Designing a nanobody against a DUF4926 domain-containing protein

Target, a DUF4926 domain-containing protein from Bacteroidota: MKDETIKILDIVALLKDLPNEKLLRGQIGTVVERYSDTDFEVEFSDNNGKTIFMLTLNTGDIMLLHNELVSA

Starting nanobody, numbered sequentially along the chain: QVQLVESGGGLVQAGGSLRLSCAASGFTFSKNGMYWYRQAPGKEREWVAAITRSGRVARYADSVKGRFTISRDNAKNTVYLQMNSLKPEDTAVYYCNVDVRTSSGDFEEYWGQGTQVTVSA

In silico complex, binder last:
């Protein structure tokens, strides 16, 4: 937790379904604002790319995705 | 009792402008992003614009980019849609929309009643 600070432009995945928004667990989003150590604005688009959802989510809703392999 | 009330719609000629307002109550406005959608007769409702709770980040559907501007005034609990260079294809009922987070961590979606925008050729 202390070493995993989520920052603007980080890529995250939803950890739960948001059925009213038609977003599923595993949906990938981009952090567009940081409000605190635990609260972020995350941008998603639907599967067709026609709708943008920007939702305030916390660290319990999302996981940070890494785009490079971790070196030993 | 979340309420969203749109206003500012009307009849305008192509090339004209309108400014829509959405007055919000019954939730903490400054902690929620806001959305505009529209629905033309016989078509599915489509997303138009979104703005973060801070107002610093806005996004637009491709069909309205460069012509429409979403903004908000958190002191007045109001979100706006400035619509410039209007085209007949912008004719629709315009709705404001919010996803409000419940204590369980789920979101509940709310819609206004809508305001009619009609753009004549």
């Amino acid at each position: 937790m202390k070493d995993e600070t989520i920052k603007i432009l980080d890529i995250v995945a939803l950890l739960k379904d948001l059925p009213n928004e038609k977003l599923l667990r595993g949906q990938i989003g981009t952090v567009v604002e940081r409000y605190s150590d635990t609260d972020f604005e995350v941008e998603f688009s639907d599967n067709n790319g026609k709708t943008i959802f920007m939702l305030t989510l916390n660290t319990g809703d999302i996981m940070l995705l890494h785009n490079e392999l971790v070196s030993a | 009792q979340v309420q969203l009330v749109e206003s500012g719609g009307g009849l305008v000629q192509a090339g004209g402008s309108l400014r829509l307002s959405c007055a919000a109550s019954g939730f903490t406005f400054s902690k929620n992003g806001m959305y505009w959608y529209r629905q033309a007769p016989g078509k599915e409702r489509e997303w138009v614009a979104a703005i973060t709770r801070s107002g610093r980040v806005a996004r637009y559907a491709d069909s309205v980019k460069g012509r429409f501007t979403i903004s908000r005034d958190n002191a007045k609990n109001t979100v706006y849609l400035q619509m410039n260079s209007l085209k007949p294809e912008d004719t629709a009922v315009y709705y404001c929309n919010v996803d409000v987070r419940t204590s369980s961590g789920d979101f509940e979606e709310y819609w206004g009643q809508g305001t009619q925008v009609t753009v004549s050729a």

All structures and binding outcomes here are computer predictions, not laboratory measurements.

Trial 1 makes three changes to the starting nanobody, T52→S in CDR2 and G105→D and F107→M in CDR3, and computed binding goes down. D105 forms a salt bridge with target K16, but the smaller S52 loses target M54. M107 picks up target P19 while giving up the ring's contacts with N20, E21 and L57. These losses may outweigh the new charge pair. The start remains the baseline.

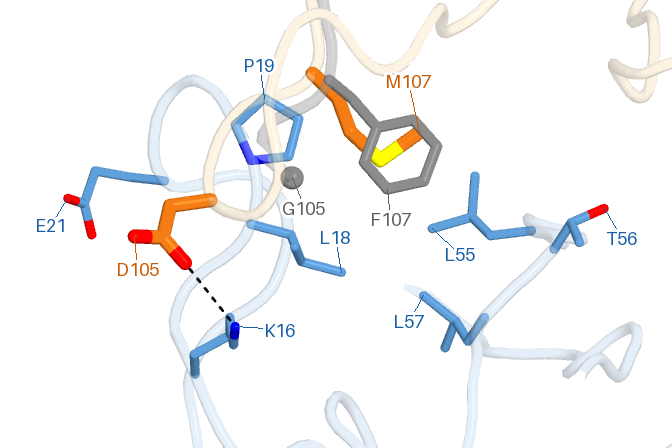
F107→M and G105→D near target K16, L18, P19 and L55, with old side chains gray, new ones orange and target residues blue. The close-ups each come from a single predicted structure, whose polar contacts are dashed; the description keeps to bonds found in a majority of the models.

Trial 2 applies only G105→D and F107→M, and predicted affinity falls sharply. The model cannot place the binder with confidence, so there are no new contacts to read. Since only position 52 differs from trial 1, serine seems to help there in this setting.

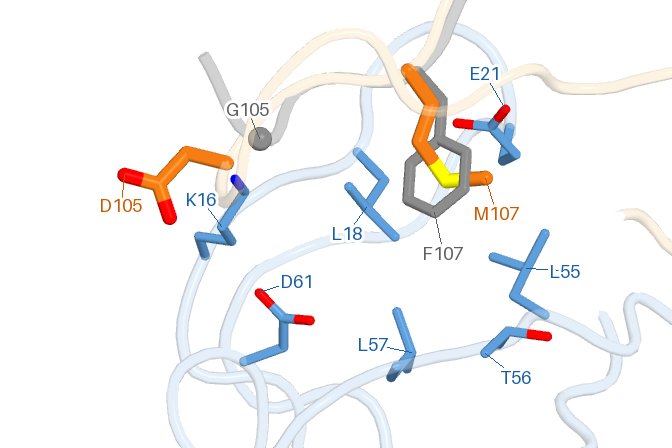
F107→M and G105→D, overlaid on the earlier pose, near target K16, L18 and L55.

Trial 3 tries D99→N and F107→Y in CDR3, and computed binding is essentially unchanged. The neutral N99 removes a like-charge pairing with target E21 and trades contact with L55 for F53. Y107 adds a hydrogen bond to the backbone of target T56 but loses L57. The exchanges may cancel, and neither change is kept.

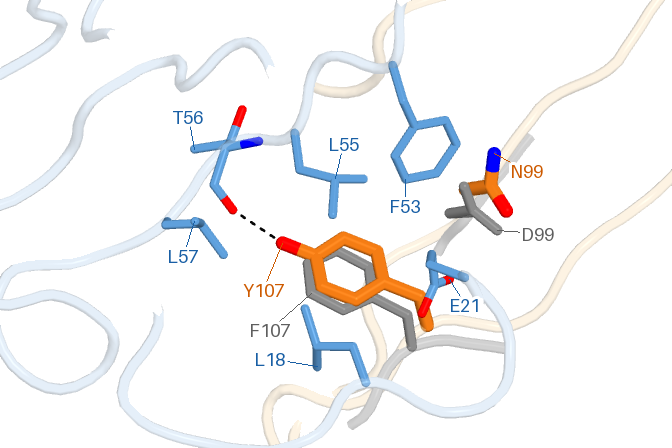
F107→Y and D99→N among target L18, E21, F53, L55 and T56.

Trial 4 combines T52→F and V57→H in CDR2 with R101→N in CDR3, giving a much poorer predicted binder. No reliable complex emerges. In the baseline, T52 hydrogen-bonds to target E33 and R101 pairs with target D61. Phenylalanine cannot make that hydrogen bond and asparagine has no charge, so either could contribute.

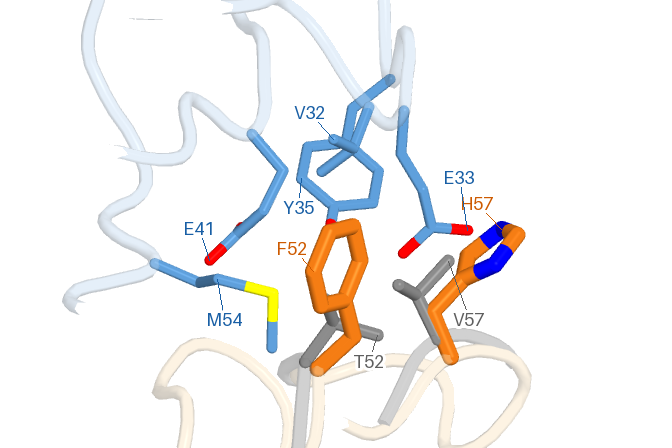
T52→F and V57→H, overlaid on the earlier pose, near target V32, E33, E41 and M54.

Trial 5, with R101→V and G105→W, underperforms in silico. Its placement is uncertain. Valine cannot form the salt bridge with target D61, and tryptophan adds bulk where the glycine backbone hydrogen-bonds to target K16, but the two effects cannot be separated.

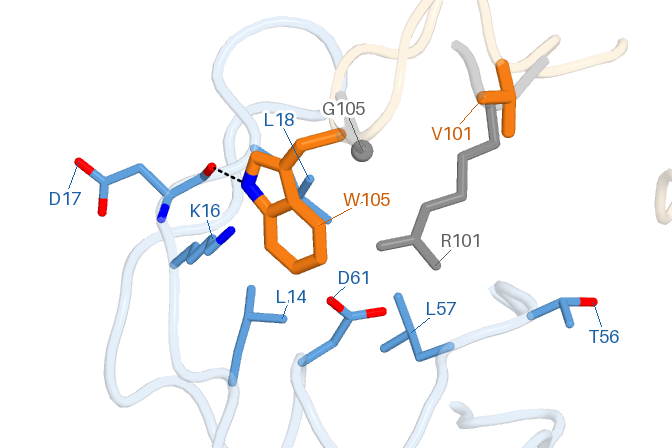
G105→W and R101→V near target K16, L18 and D61.

Trial 6 introduces A50→R in CDR2 with R101→D and F107→D, and is predicted to bind far worse. The pose is unresolved, though the baseline suggests reasons. D101 would face the like charge of target D61, D107 would put a charge against target L18, L55 and L57, and R50 might crowd target I52 and M54.

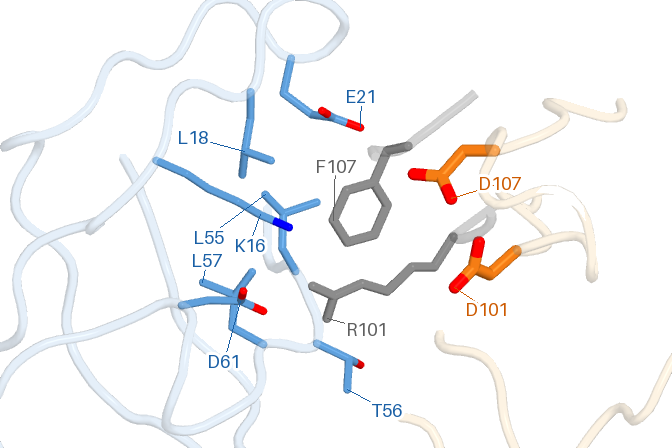
F107→D and R101→D near target L18, L55, L57 and D61.

Trial 7 combines A50→V, D99→F and G105→D, and predicted affinity rises. V50 rests against target M54, which alanine only grazes. F99 keeps contact with target E21 and L55 without aspartate's repulsive charge. D105 forms a salt bridge with target K16, which also hydrogen-bonds to the backbone of binder S104. Any of these could help, and all three changes enter the baseline.

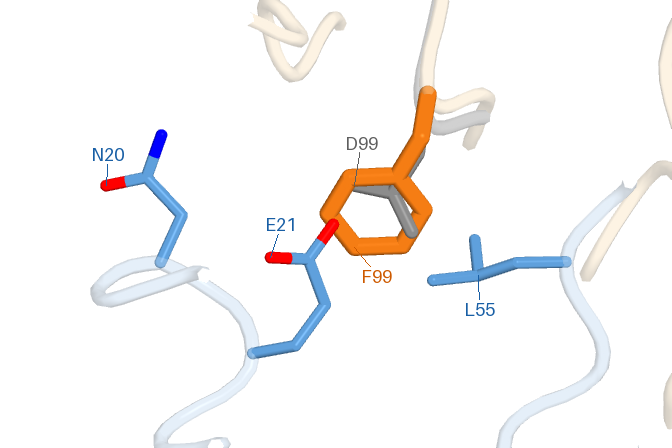
D99→F beside target N20, E21 and L55.

Trial 8 makes R59→Y in CDR2 and F99→K, and computed binding goes down steeply. Y59 replaces a salt bridge to target E43 with a hydrogen bond and reaches V32, while K99 gains a salt bridge with target E21. The new contacts look reasonable and do not explain so large a drop, although losing the charge pair at E43 may matter.

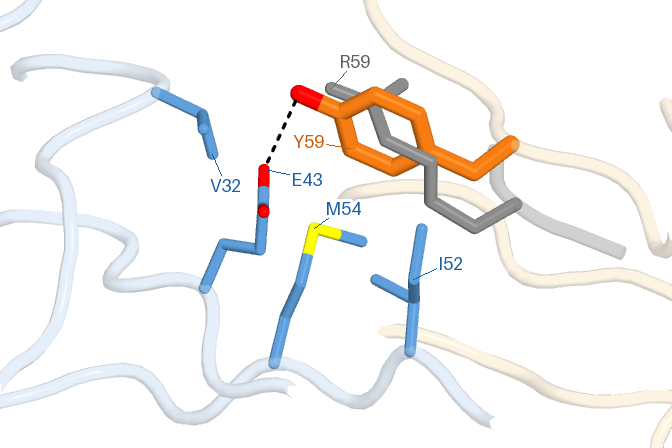
R59→Y among target V32, E43, I52 and M54.

Trial 9 pairs F99→V with R101→Y and underperforms badly in silico. The model settles on no dependable arrangement. Valine offers less surface than phenylalanine to target L55, and tyrosine removes the positive partner of target D61, so both are plausible costs.

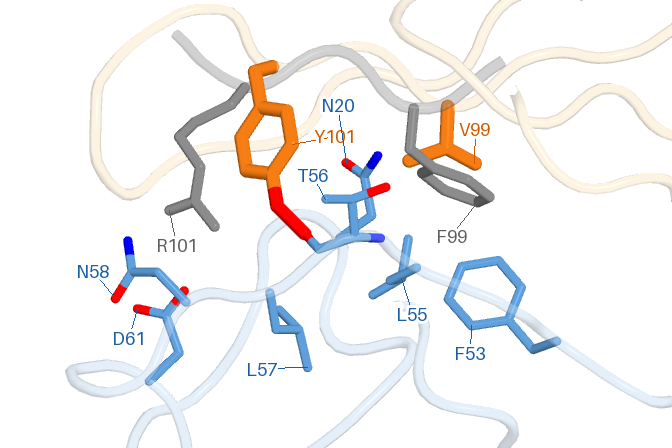
R101→Y and F99→V near target F53, L55 and D61.

Trial 10, with V50→T and R101→L, is a poorer predicted binder. T50 keeps target M54 and adds a hydrogen bond to the backbone of target I52. L101, however, makes no stable contact, and both the salt bridge to target D61 and the one from binder D105 to target K16 disappear. This suggests that R101 helps hold that part of CDR3 in place.

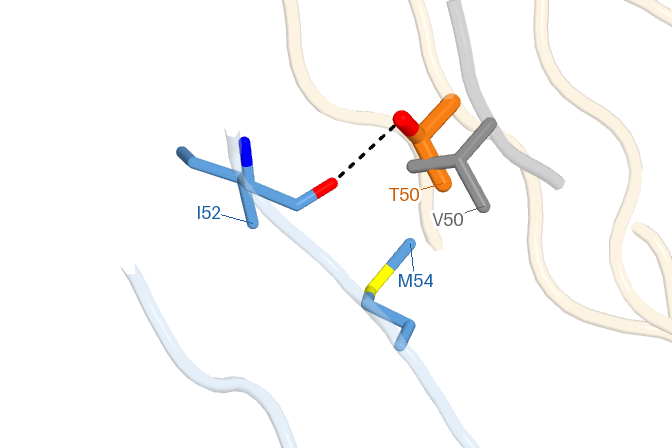
V50→T beside target I52 and M54.

Trial 11 makes Y35→L in CDR1 and F107→Y, and predicted affinity falls a long way. The binding mode is uncertain. In the baseline, binder Y35 lies against target F53 and hydrogen-bonds to the M54 backbone, a bond that leucine's side chain cannot make. Its share of the drop is unknown.

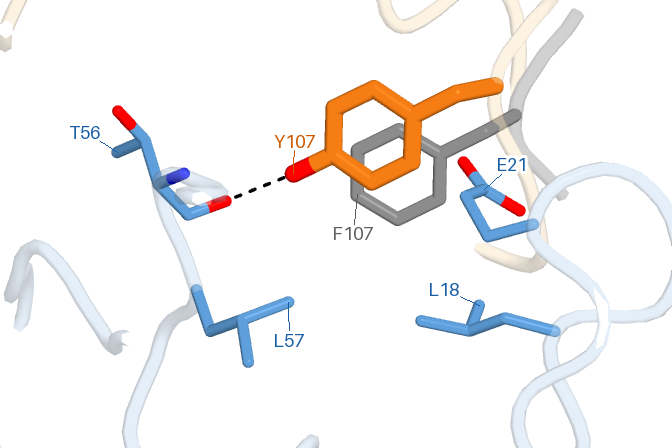
F107→Y near target L18, E21, T56 and L57.

Trial 12 tries T52→S and S54→D in CDR2, and is predicted to bind much worse. No trustworthy pose results. Baseline S54 hydrogen-bonds to target E33, so aspartate would bring two negative charges together. That repulsion is the likelier cause, since serine retains the hydroxyl at position 52.

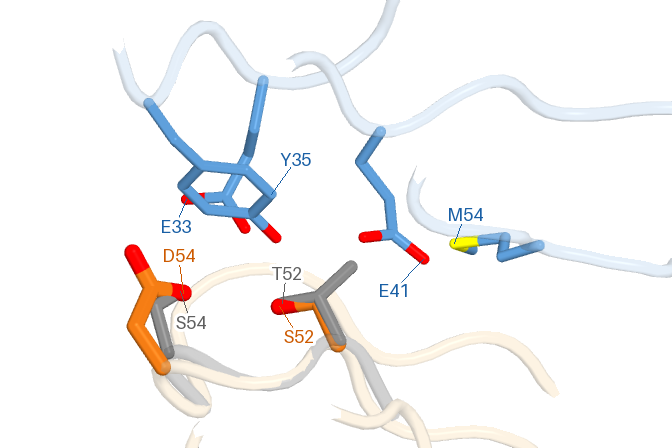
T52→S and S54→D, overlaid on the earlier pose, near target E33, Y35 and E41.

Trial 13 combines Y35→T, V57→T and D105→E, and predicted affinity holds about level. Binder T35 loses target F53 and M54, while T57 hydrogen-bonds to target E33 and E105 preserves the salt bridge with K16. The tyrosine therefore seems replaceable here, perhaps because the new bonds compensate. The baseline stays as it is.

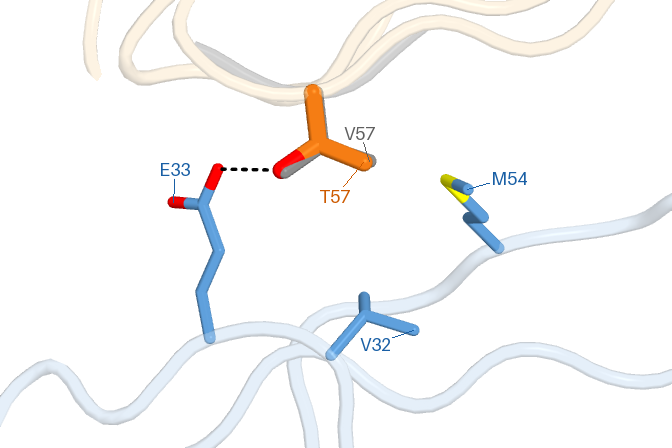
V57→T beside target V32, E33 and M54.

Trial 14 makes G33→S in CDR1 together with T52→S, and computed binding goes up. Glycine has no lasting contact, whereas S33 hydrogen-bonds to the backbone of target M54. S52 keeps its hydrogen bond to target E33 and its contact with E41, and binder V57 now reaches target V32. Small hydroxyl side chains appear to suit these sites, and both changes join the baseline.

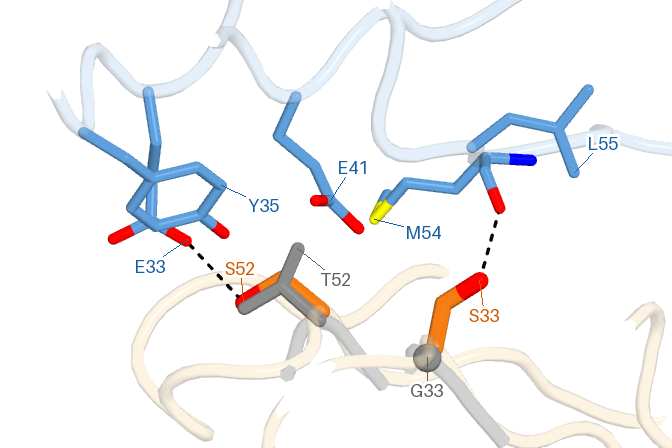
T52→S and G33→S near target E33, E41 and M54.

Trial 15 introduces S33→R and, in CDR3, S104→D, and the result is a far poorer predicted binder. It cannot be positioned reliably. Arginine may be too large where serine meets the backbone of target M54. Baseline S104 binds target K16 through its backbone, so the effect of aspartate there is harder to judge.

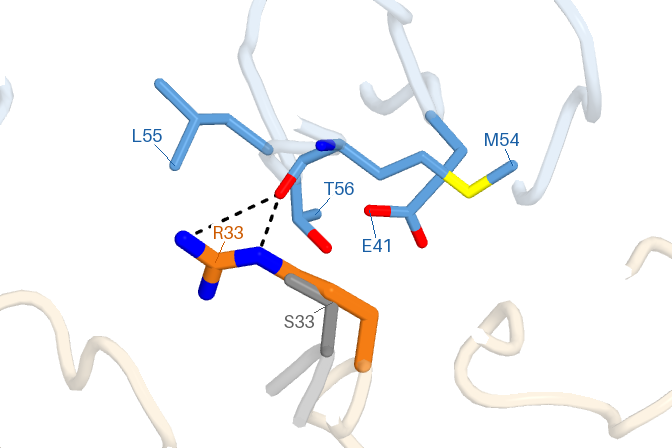
S33→R near target E41, M54, L55 and T56.

Trial 16, with D105→T and F107→Y, is predicted to bind worse. T105 gives up the salt bridge with target K16 and only brushes the nearby loop. Y107 gains hydrogen bonds with target N20 and T56 but loses L57, and binder F99 loses target L55. The added bonds apparently do not repay the lost charge pair and packing.

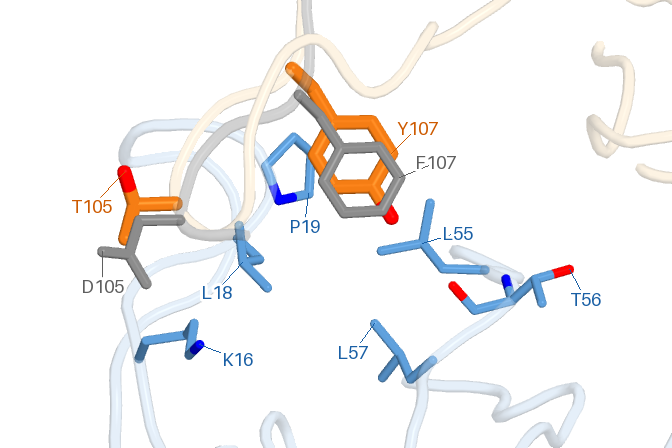
F107→Y and D105→T near target K16, L18, L55 and T56.

Trial 17 makes S52→R and, in CDR3, E109→W, and computed binding goes down heavily. R52 forms a salt bridge with target E33, but binder S54 and R56 lose their bonds to that same glutamate. The long side chain seems to displace its neighbors. W109 gains contact with target N20 and F53, yet its own effect cannot be isolated.

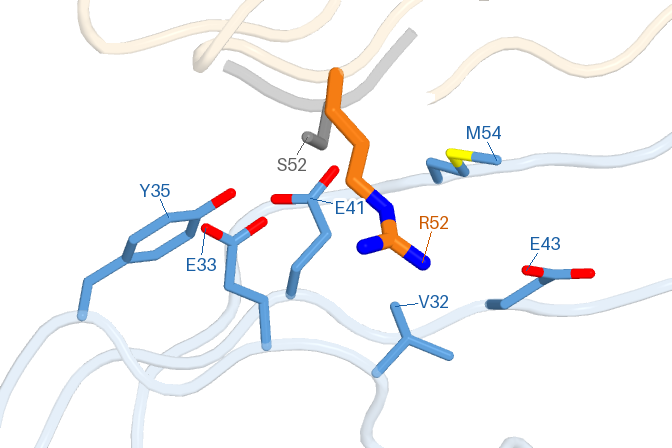
S52→R among target V32, E33, E41 and M54.

Trial 18 pairs F107→M with E108→I in CDR3, and outperforms the baseline in silico. M107 keeps target L18, P19 and L55 but loses L57, while neither residue at position 108 makes a persistent contact. The contacts do not explain the gain, and methionine's appearance in trials 1 and 2 warns against crediting it alone. Both changes are carried forward.

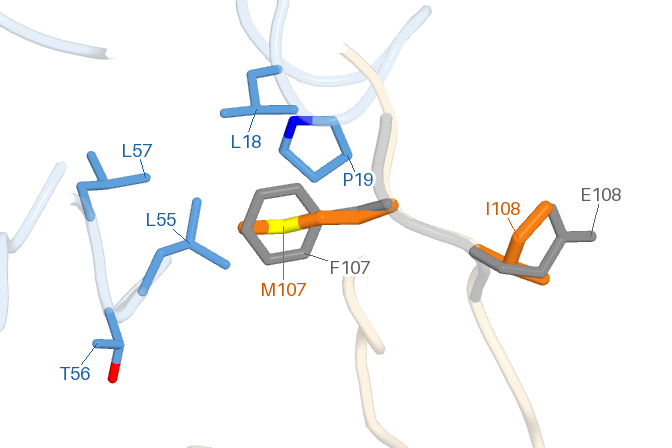
F107→M and E108→I near target L18, P19, L55 and L57.

Trial 19 combines S33→A, S52→Q and R59→Y, and predicted affinity falls markedly. The model finds no convincing complex. Alanine lacks the hydroxyl that binds the backbone of target M54, glutamine may crowd target E33, and tyrosine cannot form a salt bridge with target E43. Any of these could contribute.

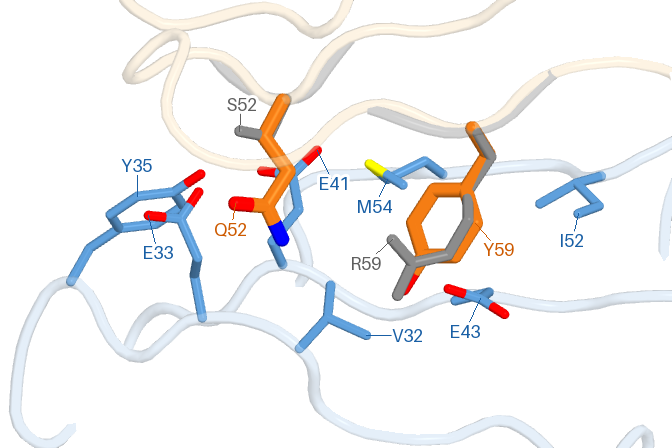
R59→Y and S52→Q, overlaid on the earlier pose, near target E33, E41, E43 and I52.

The best design is that of trial 18, which carries G33→S, A50→V, T52→S, D99→F, G105→D, F107→M and E108→I. It has a confidently modelled interface and is predicted to bind far better than the start.

Final nanobody: QVQLVESGGGLVQAGGSLRLSCAASGFTFSKNSMYWYRQAPGKEREWVAVISRSGRVARYADSVKGRFTISRDNAKNTVYLQMNSLKPEDTAVYYCNVFVRTSSDDMIEYWGQGTQVTVSA

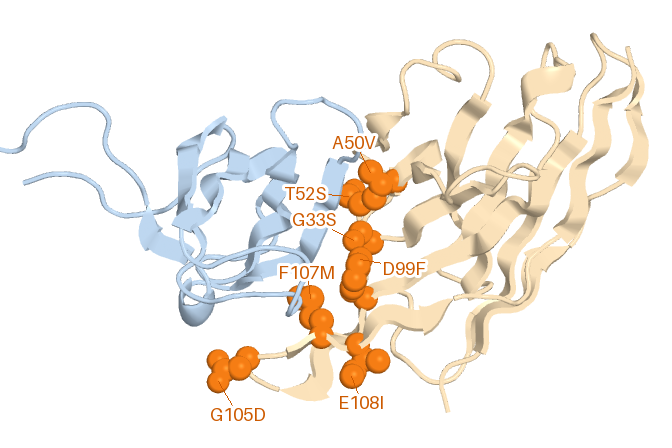
The final complex, with the target pale blue, the binder pale orange and the side chains that differ from the start as orange spheres.

The predictions favor a binder that covers this target's hydrophobic surface and pairs with the charges around it. Binder F99 and M107 cover target L18, P19, F53 and L55, and V50 and V57 lie against M54. Framework W47 rests on target K50, T51 and I52. Small hydroxyl side chains suit binder positions 33, 52 and 54, bonding to the target's M54 backbone and E33. Binder Y35 also bonds to that backbone, though one variant does without it.

Among the charges, the predictions favor arginine at binder 59 for target E43, arginine at 101 for D61, and an acidic residue at 105 for K16. Binder E109 also pairs with target K22. They disfavor large side chains at 33 and 52, acids facing target E33 or D61, charge against the leucine patch, and loss of either arginine. Because the changes come in groups, these preferences are inferences, and extra contacts alone do not ensure better predicted binding.